# Nanobody substitutions against a bacterial DUF1840 domain-containing protein

Target sequence: MITFKSKVSGDINYHTKVGLALLTMMGRDHKVPSAMYANDIPAALSRLQLELAKAAEAAAEDATAAAEQQEKASQAESQRSNNEEEKTDPISLTVRAEPLLKLLQQAQQANVGLMWE

Starting nanobody (VHH) sequence: EVQLVESGGGLVQPGGSLRLSCAASGFLSILLIVIGWVRRAPGKGEELVARLDYLFDRTSYADSVKGRFTISADISKNTAYLQMNSLRVEDTAVYYCARLRKISSLSPLNVYYWGQGTLVTVSS

In silico complex, binder last:
């Protein structure tokens, strides 16, 4: 677990791999515990938003490629597999990042830092 | 600029083992992507032999290598690995580390891009 904390918000908990992914997207190393000063928040927030947008673009491209592969298979066989519904899992990092985005925006507005452990 | 650099290829006897490495550089973190290994034997097409989605702990292997090859990663070194055991002459190929689309099938059509490749030769 990685927990992000600031006095402007309640604690935000992430599973370790997800928390590390978000730190990477903010341009931070993986040292835990660590902290971010208020002056560093604007750059980290901008980088996180940019990386999330890149991830969303890649996901859209992948969805298009997957649909094209699916369509060609259906034309060749004229039948659909009823087990196409794999475990519908992945909540995107964009959705998972929303609590942290809010915390960063609130901390930036209040000119205070945050930490994580 | 993002690069994938493979290493660890070489000559090995049938039944032997070899470990390939794939170092990612630039802004690319293997925590954030799906990585895999594609091989190209002389005169043959590409075969995606292994796939790792590290963030979600999902791996896939081609039937031709199941039980013999293992894909893994060390996030602290930003490096993925392919452990190849019980090697056979037909495993002789250039092996490419690749960034893959987030599509579960083991199709080489799912490759975004690949590294420069490392030659593995299995012969007696």
């Amino acid at each position: 677990m990685i927990t992000f904390k600031s006095k402007v918000s309640g604690d935000i908990n992430y599973h370790t791999k997800v928390g590390l992914a978000l730190l990477t997207m903010m341009g931070r190393d993986h040292k835990v515990p660590s902290a971010m000063y208020a002056n560093d928040i604007p750059a980290a927030l901008s980088r996180l938003q940019l990386e999330l947008a890149k991830a969303a673009e890649a996901a859209a491209e992948d969805a298009t490629a997957a649909a094209e592969q699916q369509e060609k298979a259906s034309q060749a066989e004229s039948q659909r597999s009823n087990n196409e519904e794999e475990k519908t899992d992945p909540i995107s990092l964009t959705v998972r990042a929303e609590p942290l985005l809010k915390l960063l925006q609130q901390a930036q507005q209040a000119n205070v830092g945050l930490m994580w452990e | 600029e993002v690069q994938l650099v493979e290493s660890g290829g070489g000559l090995v006897q049938p039944g032997g083992s070899l470990r390939l490495s794939c170092a990612a550089s630039g802004f690319l973190s293997i925590l954030l992507i799906v990585i895999g290994w594609v091989r190209r034997a002389p005169g043959k097409g590409e075969e995606l032999v292994a796939r790792l989605d590290y963030l979600f702990d999902r791996t896939s292997y081609a039937d031709s290598v199941k039980g013999r090859f293992t894909i893994s990663a060390d996030i602290s070194k930003n490096t993925a690995y392919l452990q190849m055991n019980s090697l056979r002459v037909e495993d002789t190929a250039v092996y490419y580390c690749a960034r893959l689309r987030k599509i579960s099938s083991l199709s080489p059509l799912n490759v975004y891009y690949w590294g420069q490749g490392t030659l593995v030769t299995v012969s007696s």

The site includes a largely hydrophobic helical patch on the target, running from Lys17 to Met25 and joined by Leu93, with a loop around Pro90 nearby. The binder's CDR1 and CDR2 cover this surface, while CDR3 meets the helical stretch from target Asp62 to Gln69. Numbering is sequential along each chain and follows no antibody scheme.

All structures and binding changes described here are computed predictions, not experimental observations. Each mutant is compared with the parent sequence, meaning the best design up to that point.

1. The binder receives Y54D+S104P, and the predicted outcome for binding is an improvement. In CDR2, Asp54 keeps the tyrosine's backbone hydrogen bond to target Lys17 and trades packing for a salt bridge. In CDR3, Pro104 grazes target Glu86, as the serine does, and also Asp89. Elsewhere, binder Arg58 gains a hydrogen bond to the backbone of target Thr88. Neither substitution can be credited alone, and both enter the parent sequence.

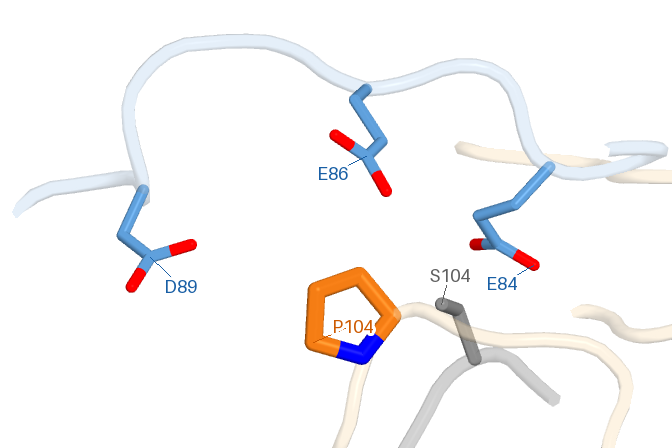
S104P, with the old side chain in gray, the new one in orange, and target Glu84, Glu86 and Asp89 in blue. Dashes in these pictures mark polar contacts in a single prediction; the text counts only contacts that most of the models share.

2. Once S105N+L109S is made, the binder is expected to grip the target more tightly than the parent sequence does. Both CDR3 positions go from marginal contact with target Gln69 to hydrogen bonding with it. A glutamine amide both donates and accepts hydrogen bonds, so polar neighbors plausibly suit it. The pair is carried forward.

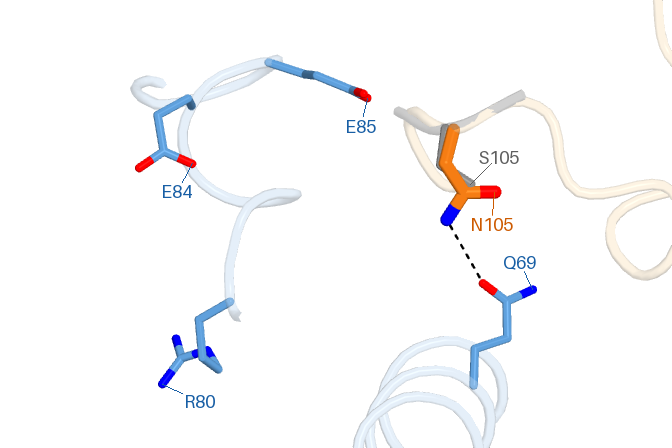
S105N with target Gln69, Arg80, Glu84 and Glu85.

3. After L31V, the binder is predicted to bind far more loosely. Leu31 in CDR1 lies against target Lys17, Leu20 and Ala21, whereas valine reaches only Lys17. The shorter side chain apparently cannot span the patch, and new contacts elsewhere, such as binder Ile75 with target Leu20, do not compensate.

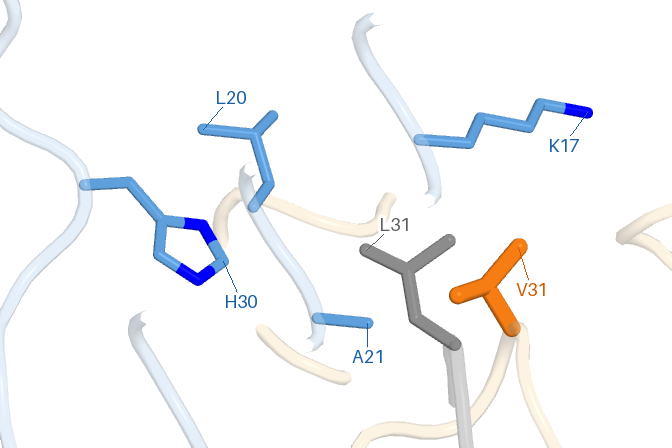
L31V with target Lys17, Leu20, Ala21 and His30.

4. Computed affinity after D54E+F56L stands far below that of the parent sequence. Binder Glu54 keeps the negative charge but loses both the salt bridge and the backbone hydrogen bond to target Lys17. Binder Leu56 still meets target Pro90, yet the nanobody moves, and its Leu31, Leu32 and Leu55 each give up some helical contact. Either substitution could be responsible.

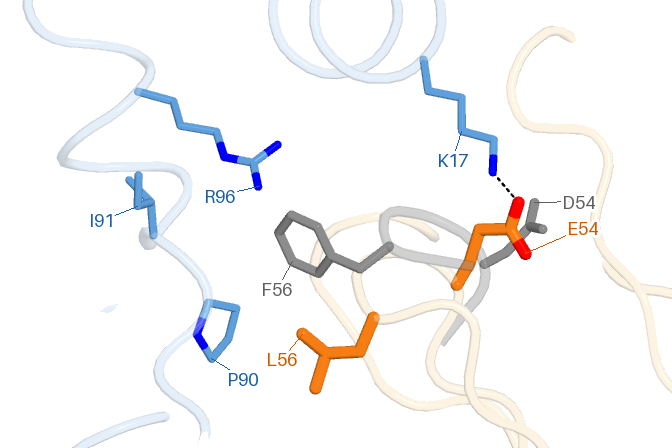
D54E+F56L with target Lys17, Pro90, Ile91 and Arg96.

5. Mutant S29T+R58Q, modelled against the target, shows a loss in affinity. Arg58 in CDR2 bonds to the backbone of target Thr88 and rests against Pro90, while the shorter glutamine holds neither. Thr29 in CDR1 remains peripheral, and binder Leu32 loses target Met25. The lost loop contacts are a reasonable explanation, though the threonine may contribute.

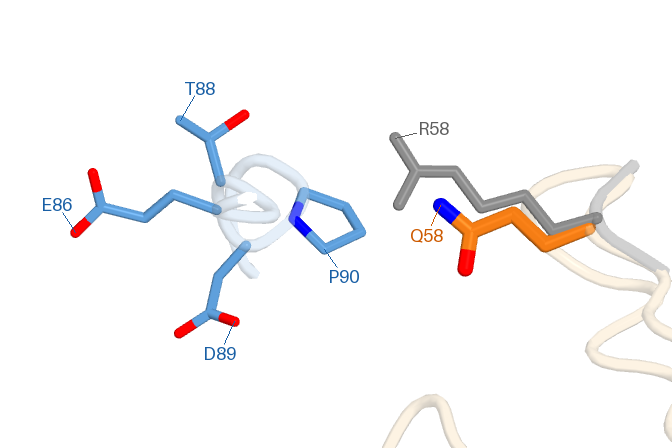
R58Q with target Glu86, Thr88, Asp89 and Pro90.

6. The substitution I103Y is made, and the predicted outcome is a steep decline in binding. Ile103 in CDR3 fits against target Asp62, Ala65 and Ala66, but tyrosine retains only Asp62. The small alanine side chains probably offer a surface better matched to a compact aliphatic group than to a long aromatic one.

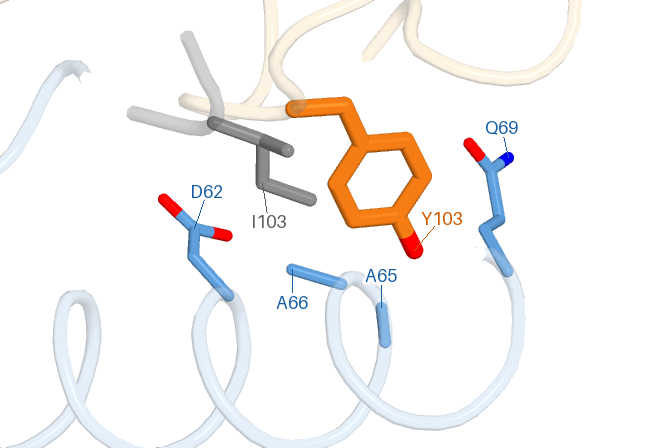
I103Y with target Asp62, Ala65, Ala66 and Gln69.

7. With L31Y+N110D in place, the modelled grip is much looser than that of the parent sequence. Binder Tyr31 contacts target Lys17 and Val18, abandoning Leu20 and Ala21. Binder Asp110 loses the asparagine's hydrogen bond to target Gln69, perhaps because a carboxylate cannot act as a donor. The nanobody also repositions, and the two effects cannot be separated.

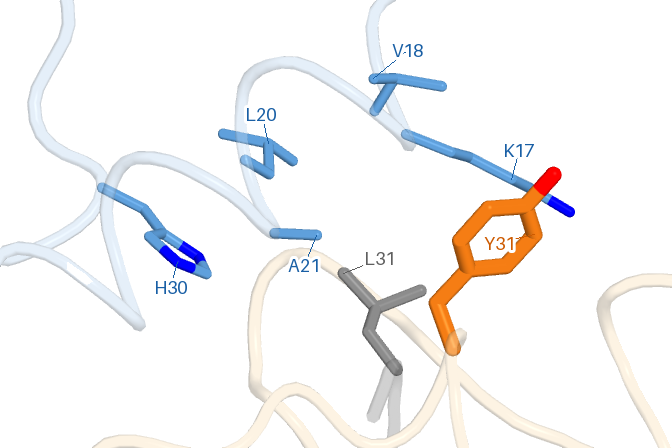
L31Y with target Lys17, Val18, Leu20, Ala21 and His30.

8. After D54P+F56Y, the binder is expected to bind about as before. Binder Pro54 gives up the salt bridge to target Lys17 but preserves the backbone hydrogen bond, suggesting that the charge is dispensable. Binder Tyr56 exchanges packing against target Pro90 for glancing contact with Ile91 and Arg96. The parent sequence is retained.

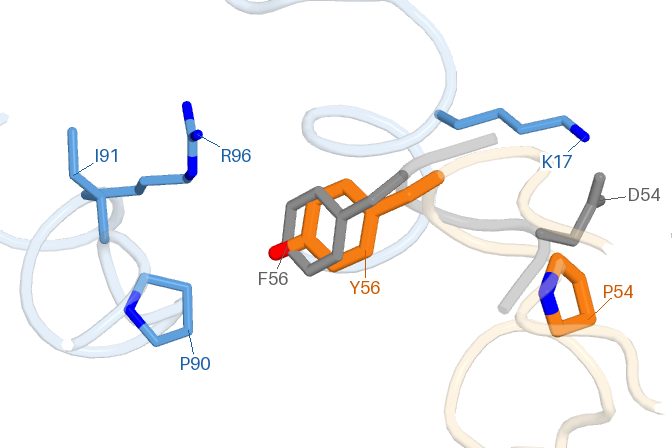
D54P+F56Y with target Lys17, Pro90, Ile91 and Arg96.

9. Predicted affinity after P108V is roughly level with that of the parent sequence. Neither proline nor valine at this CDR3 position makes lasting contact with the target, which probably explains the tolerance. The substitution is not carried forward.

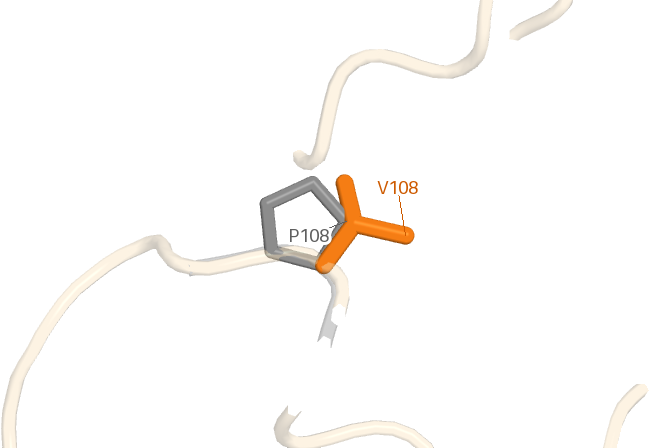
P108V, with no target residue near enough to be drawn.

10. Mutant F56P+S107G shows a large loss in computed affinity. Binder Pro56 only skims target Asp89, where phenylalanine covers Pro90, and binder Gly107 loses a faint contact with target Gln69. The nanobody settles differently, breaking the backbone bond from its Asp54 to target Lys17. Removal of the aromatic ring or altered flexibility in either loop could underlie this.

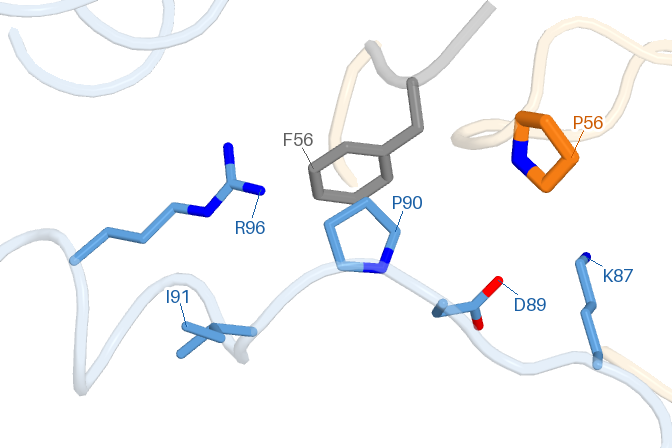
F56P with target Lys87, Asp89, Pro90, Ile91 and Arg96.

11. The binder receives F56I, and predicted binding declines. Isoleucine is hydrophobic too, but it loses target Pro90 and finds no stable partner. Since tyrosine is tolerated in mutant 8, the preference seems to be for an aromatic ring beside this target loop.

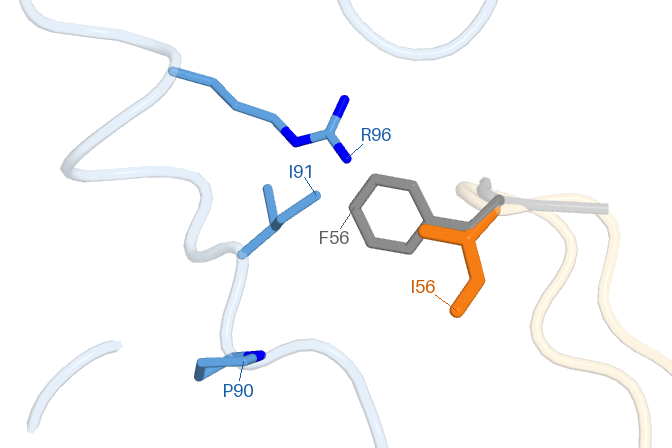
F56I with target Pro90, Ile91 and Arg96.

12. Once R101I is made, the binder is predicted to hold the target far more loosely than the parent sequence does. Arg101 in CDR3 lies along target Asp62 and Ala65 and forms a salt bridge with the aspartate. Isoleucine has neither the charge nor the reach for this. The mutant cannot be placed reliably on the target, so that explanation is inferred from the parent's contacts alone.

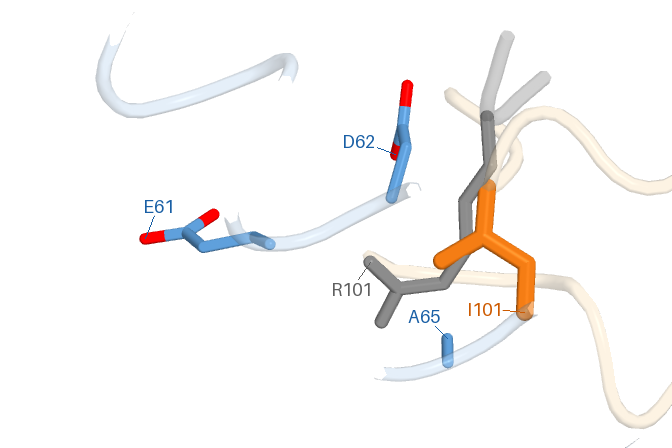
R101I with target Glu61, Asp62 and Ala65.

13. After D54S, modelled binding stays much as before. Binder Ser54 keeps the backbone hydrogen bond to target Lys17 without the salt bridge. This single substitution supports the inference that backbone placement matters more here than charge. Asp54 stays in the parent sequence.

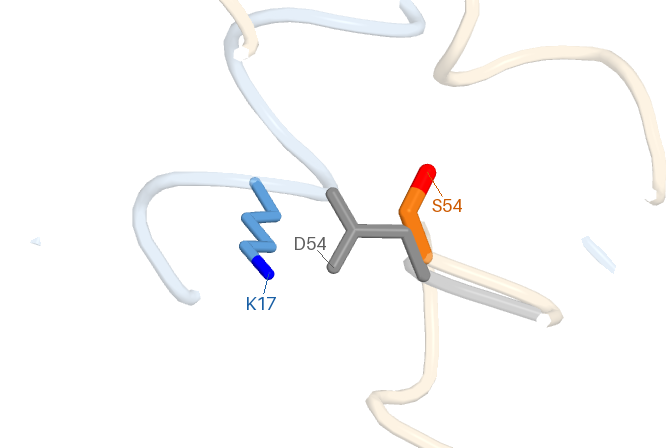
D54S with target Lys17.

14. Expected affinity after L55D+S107R falls far below that of the parent sequence. Leu55 in CDR2 nestles against target Lys17 and Val18, while aspartate hardly reaches Lys17. The nanobody shifts, and its Asp54 loses its bonds to that lysine. Binder Arg107, like the serine, only brushes target Gln69. A charge on the hydrophobic patch is the likelier cause, although it is not tested alone.

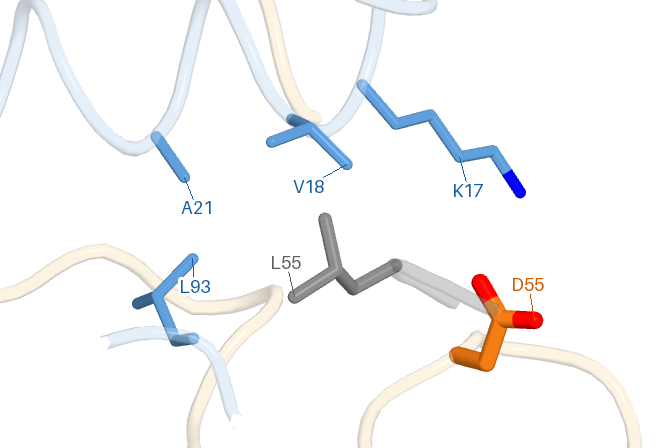
L55D with target Lys17, Val18, Ala21 and Leu93.

15. Mutant Y112Q, modelled against the target, shows a gain in affinity. Tyr112 in CDR3 hydrogen bonds to target Asp62, whereas the smaller glutamine makes only slight contact with it. The contacts do not explain the gain. Gln112 joins the parent sequence.

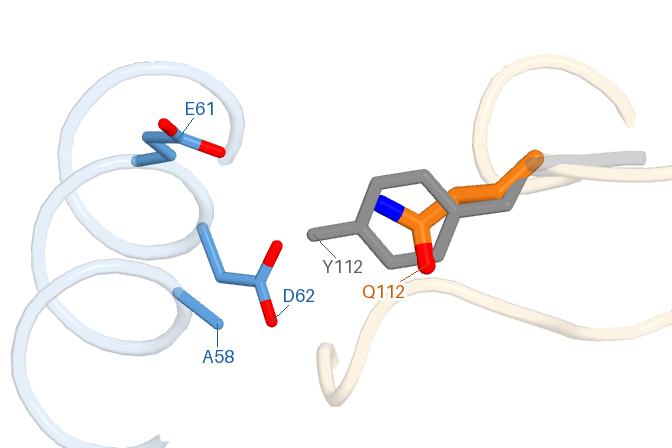
Y112Q with target Ala58, Glu61 and Asp62.

16. The substitutions P104G+N110S are made, and the predicted outcome is a sharp decline in binding. Binder Ser110 loses the hydrogen bond to target Gln69, while Gly104 stays at the edge of the interface. The salt bridge from binder Arg101 to target Asp62 also disappears. A more flexible CDR3, a side chain too short for its partner, or both may be responsible.

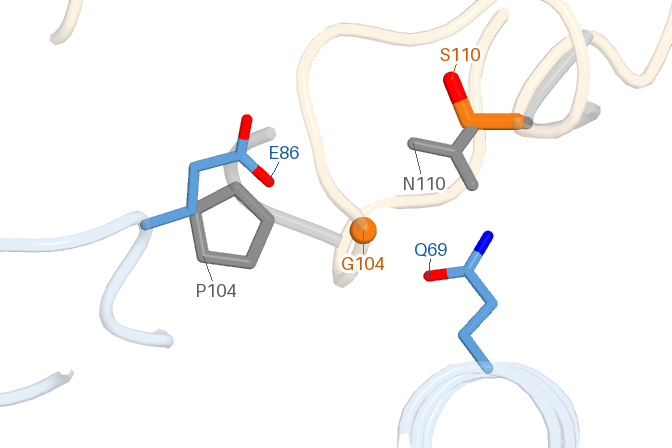
P104G+N110S with target Gln69 and Glu86, the old binder overlaid on the new pose.

17. With S29T+N105S in place, the computed grip is far weaker than that of the parent sequence. Binder Thr29 sits more closely against target Thr24 than serine does, and binder Ser105 still hydrogen bonds to target Gln69, so the contacts leave the loss unexplained. S29T also appears in mutant 5, but never alone. Neither substitution is kept.

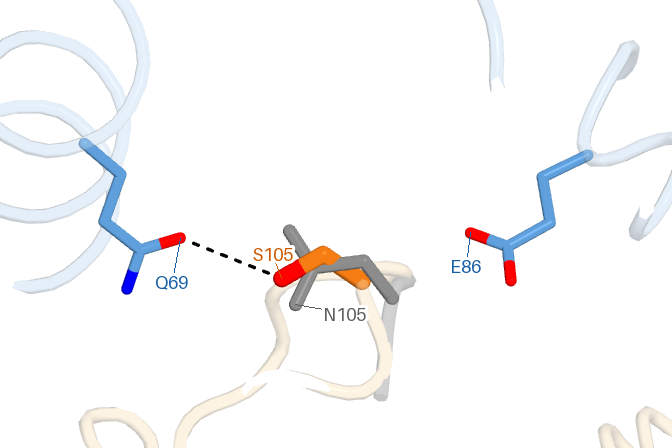
N105S with target Gln69 and Glu86.

The best design is mutant 15, which carries Y54D+S104P+S105N+L109S+Y112Q. It is predicted to bind far better than the starting nanobody, and its interface is modelled with confidence.

Final sequence: EVQLVESGGGLVQPGGSLRLSCAASGFLSILLIVIGWVRRAPGKGEELVARLDDLFDRTSYADSVKGRFTISADISKNTAYLQMNSLRVEDTAVYYCARLRKIPNLSPSNVQYWGQGTLVTVSS

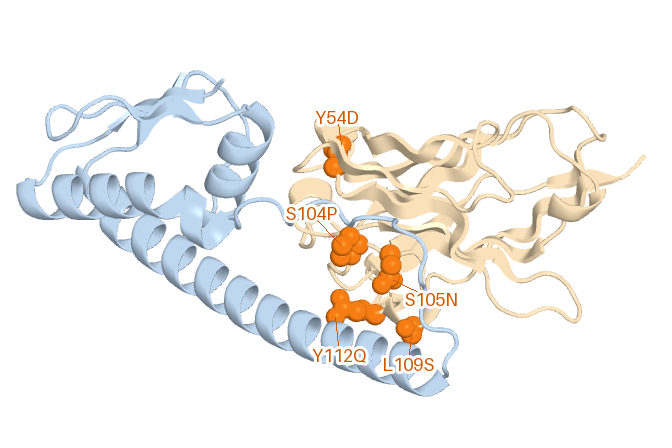
The whole final complex, with the target in pale blue, the binder in pale orange, and side chains that differ from the start as orange spheres.

Against the target's hydrophobic helical patch, the predictions favor leucine at binder positions 31 and 55, accompanied by Leu32, which is never varied. Target Lys17 is held by the backbone of binder position 54, where aspartate and serine serve about equally, and by the untested Asp57 and framework Ile75. Beside the target's Pro90 loop, the preference is for an aromatic residue at binder position 56 and probably arginine at 58.

In CDR3, the predictions favor Arg101 opposite target Asp62 and a compact Ile103 over target Ala65 and Ala66. Binder Asn105, Ser109 and Asn110 supply neutral hydrogen bonding partners for target Gln69. Binder Pro104 is worth retaining, though it is only tested in pairs, and glutamine is preferred to tyrosine at 112.

The predictions argue against shortening binder Leu31, putting a bulky ring at 103, removing the aromatic ring at 56 or replacing Arg101 with a hydrophobic residue. With less certainty, because the evidence comes from paired substitutions, they also disfavor threonine at 29, tyrosine at 31, glutamate at 54, aspartate at 55 and replacement of Asn110.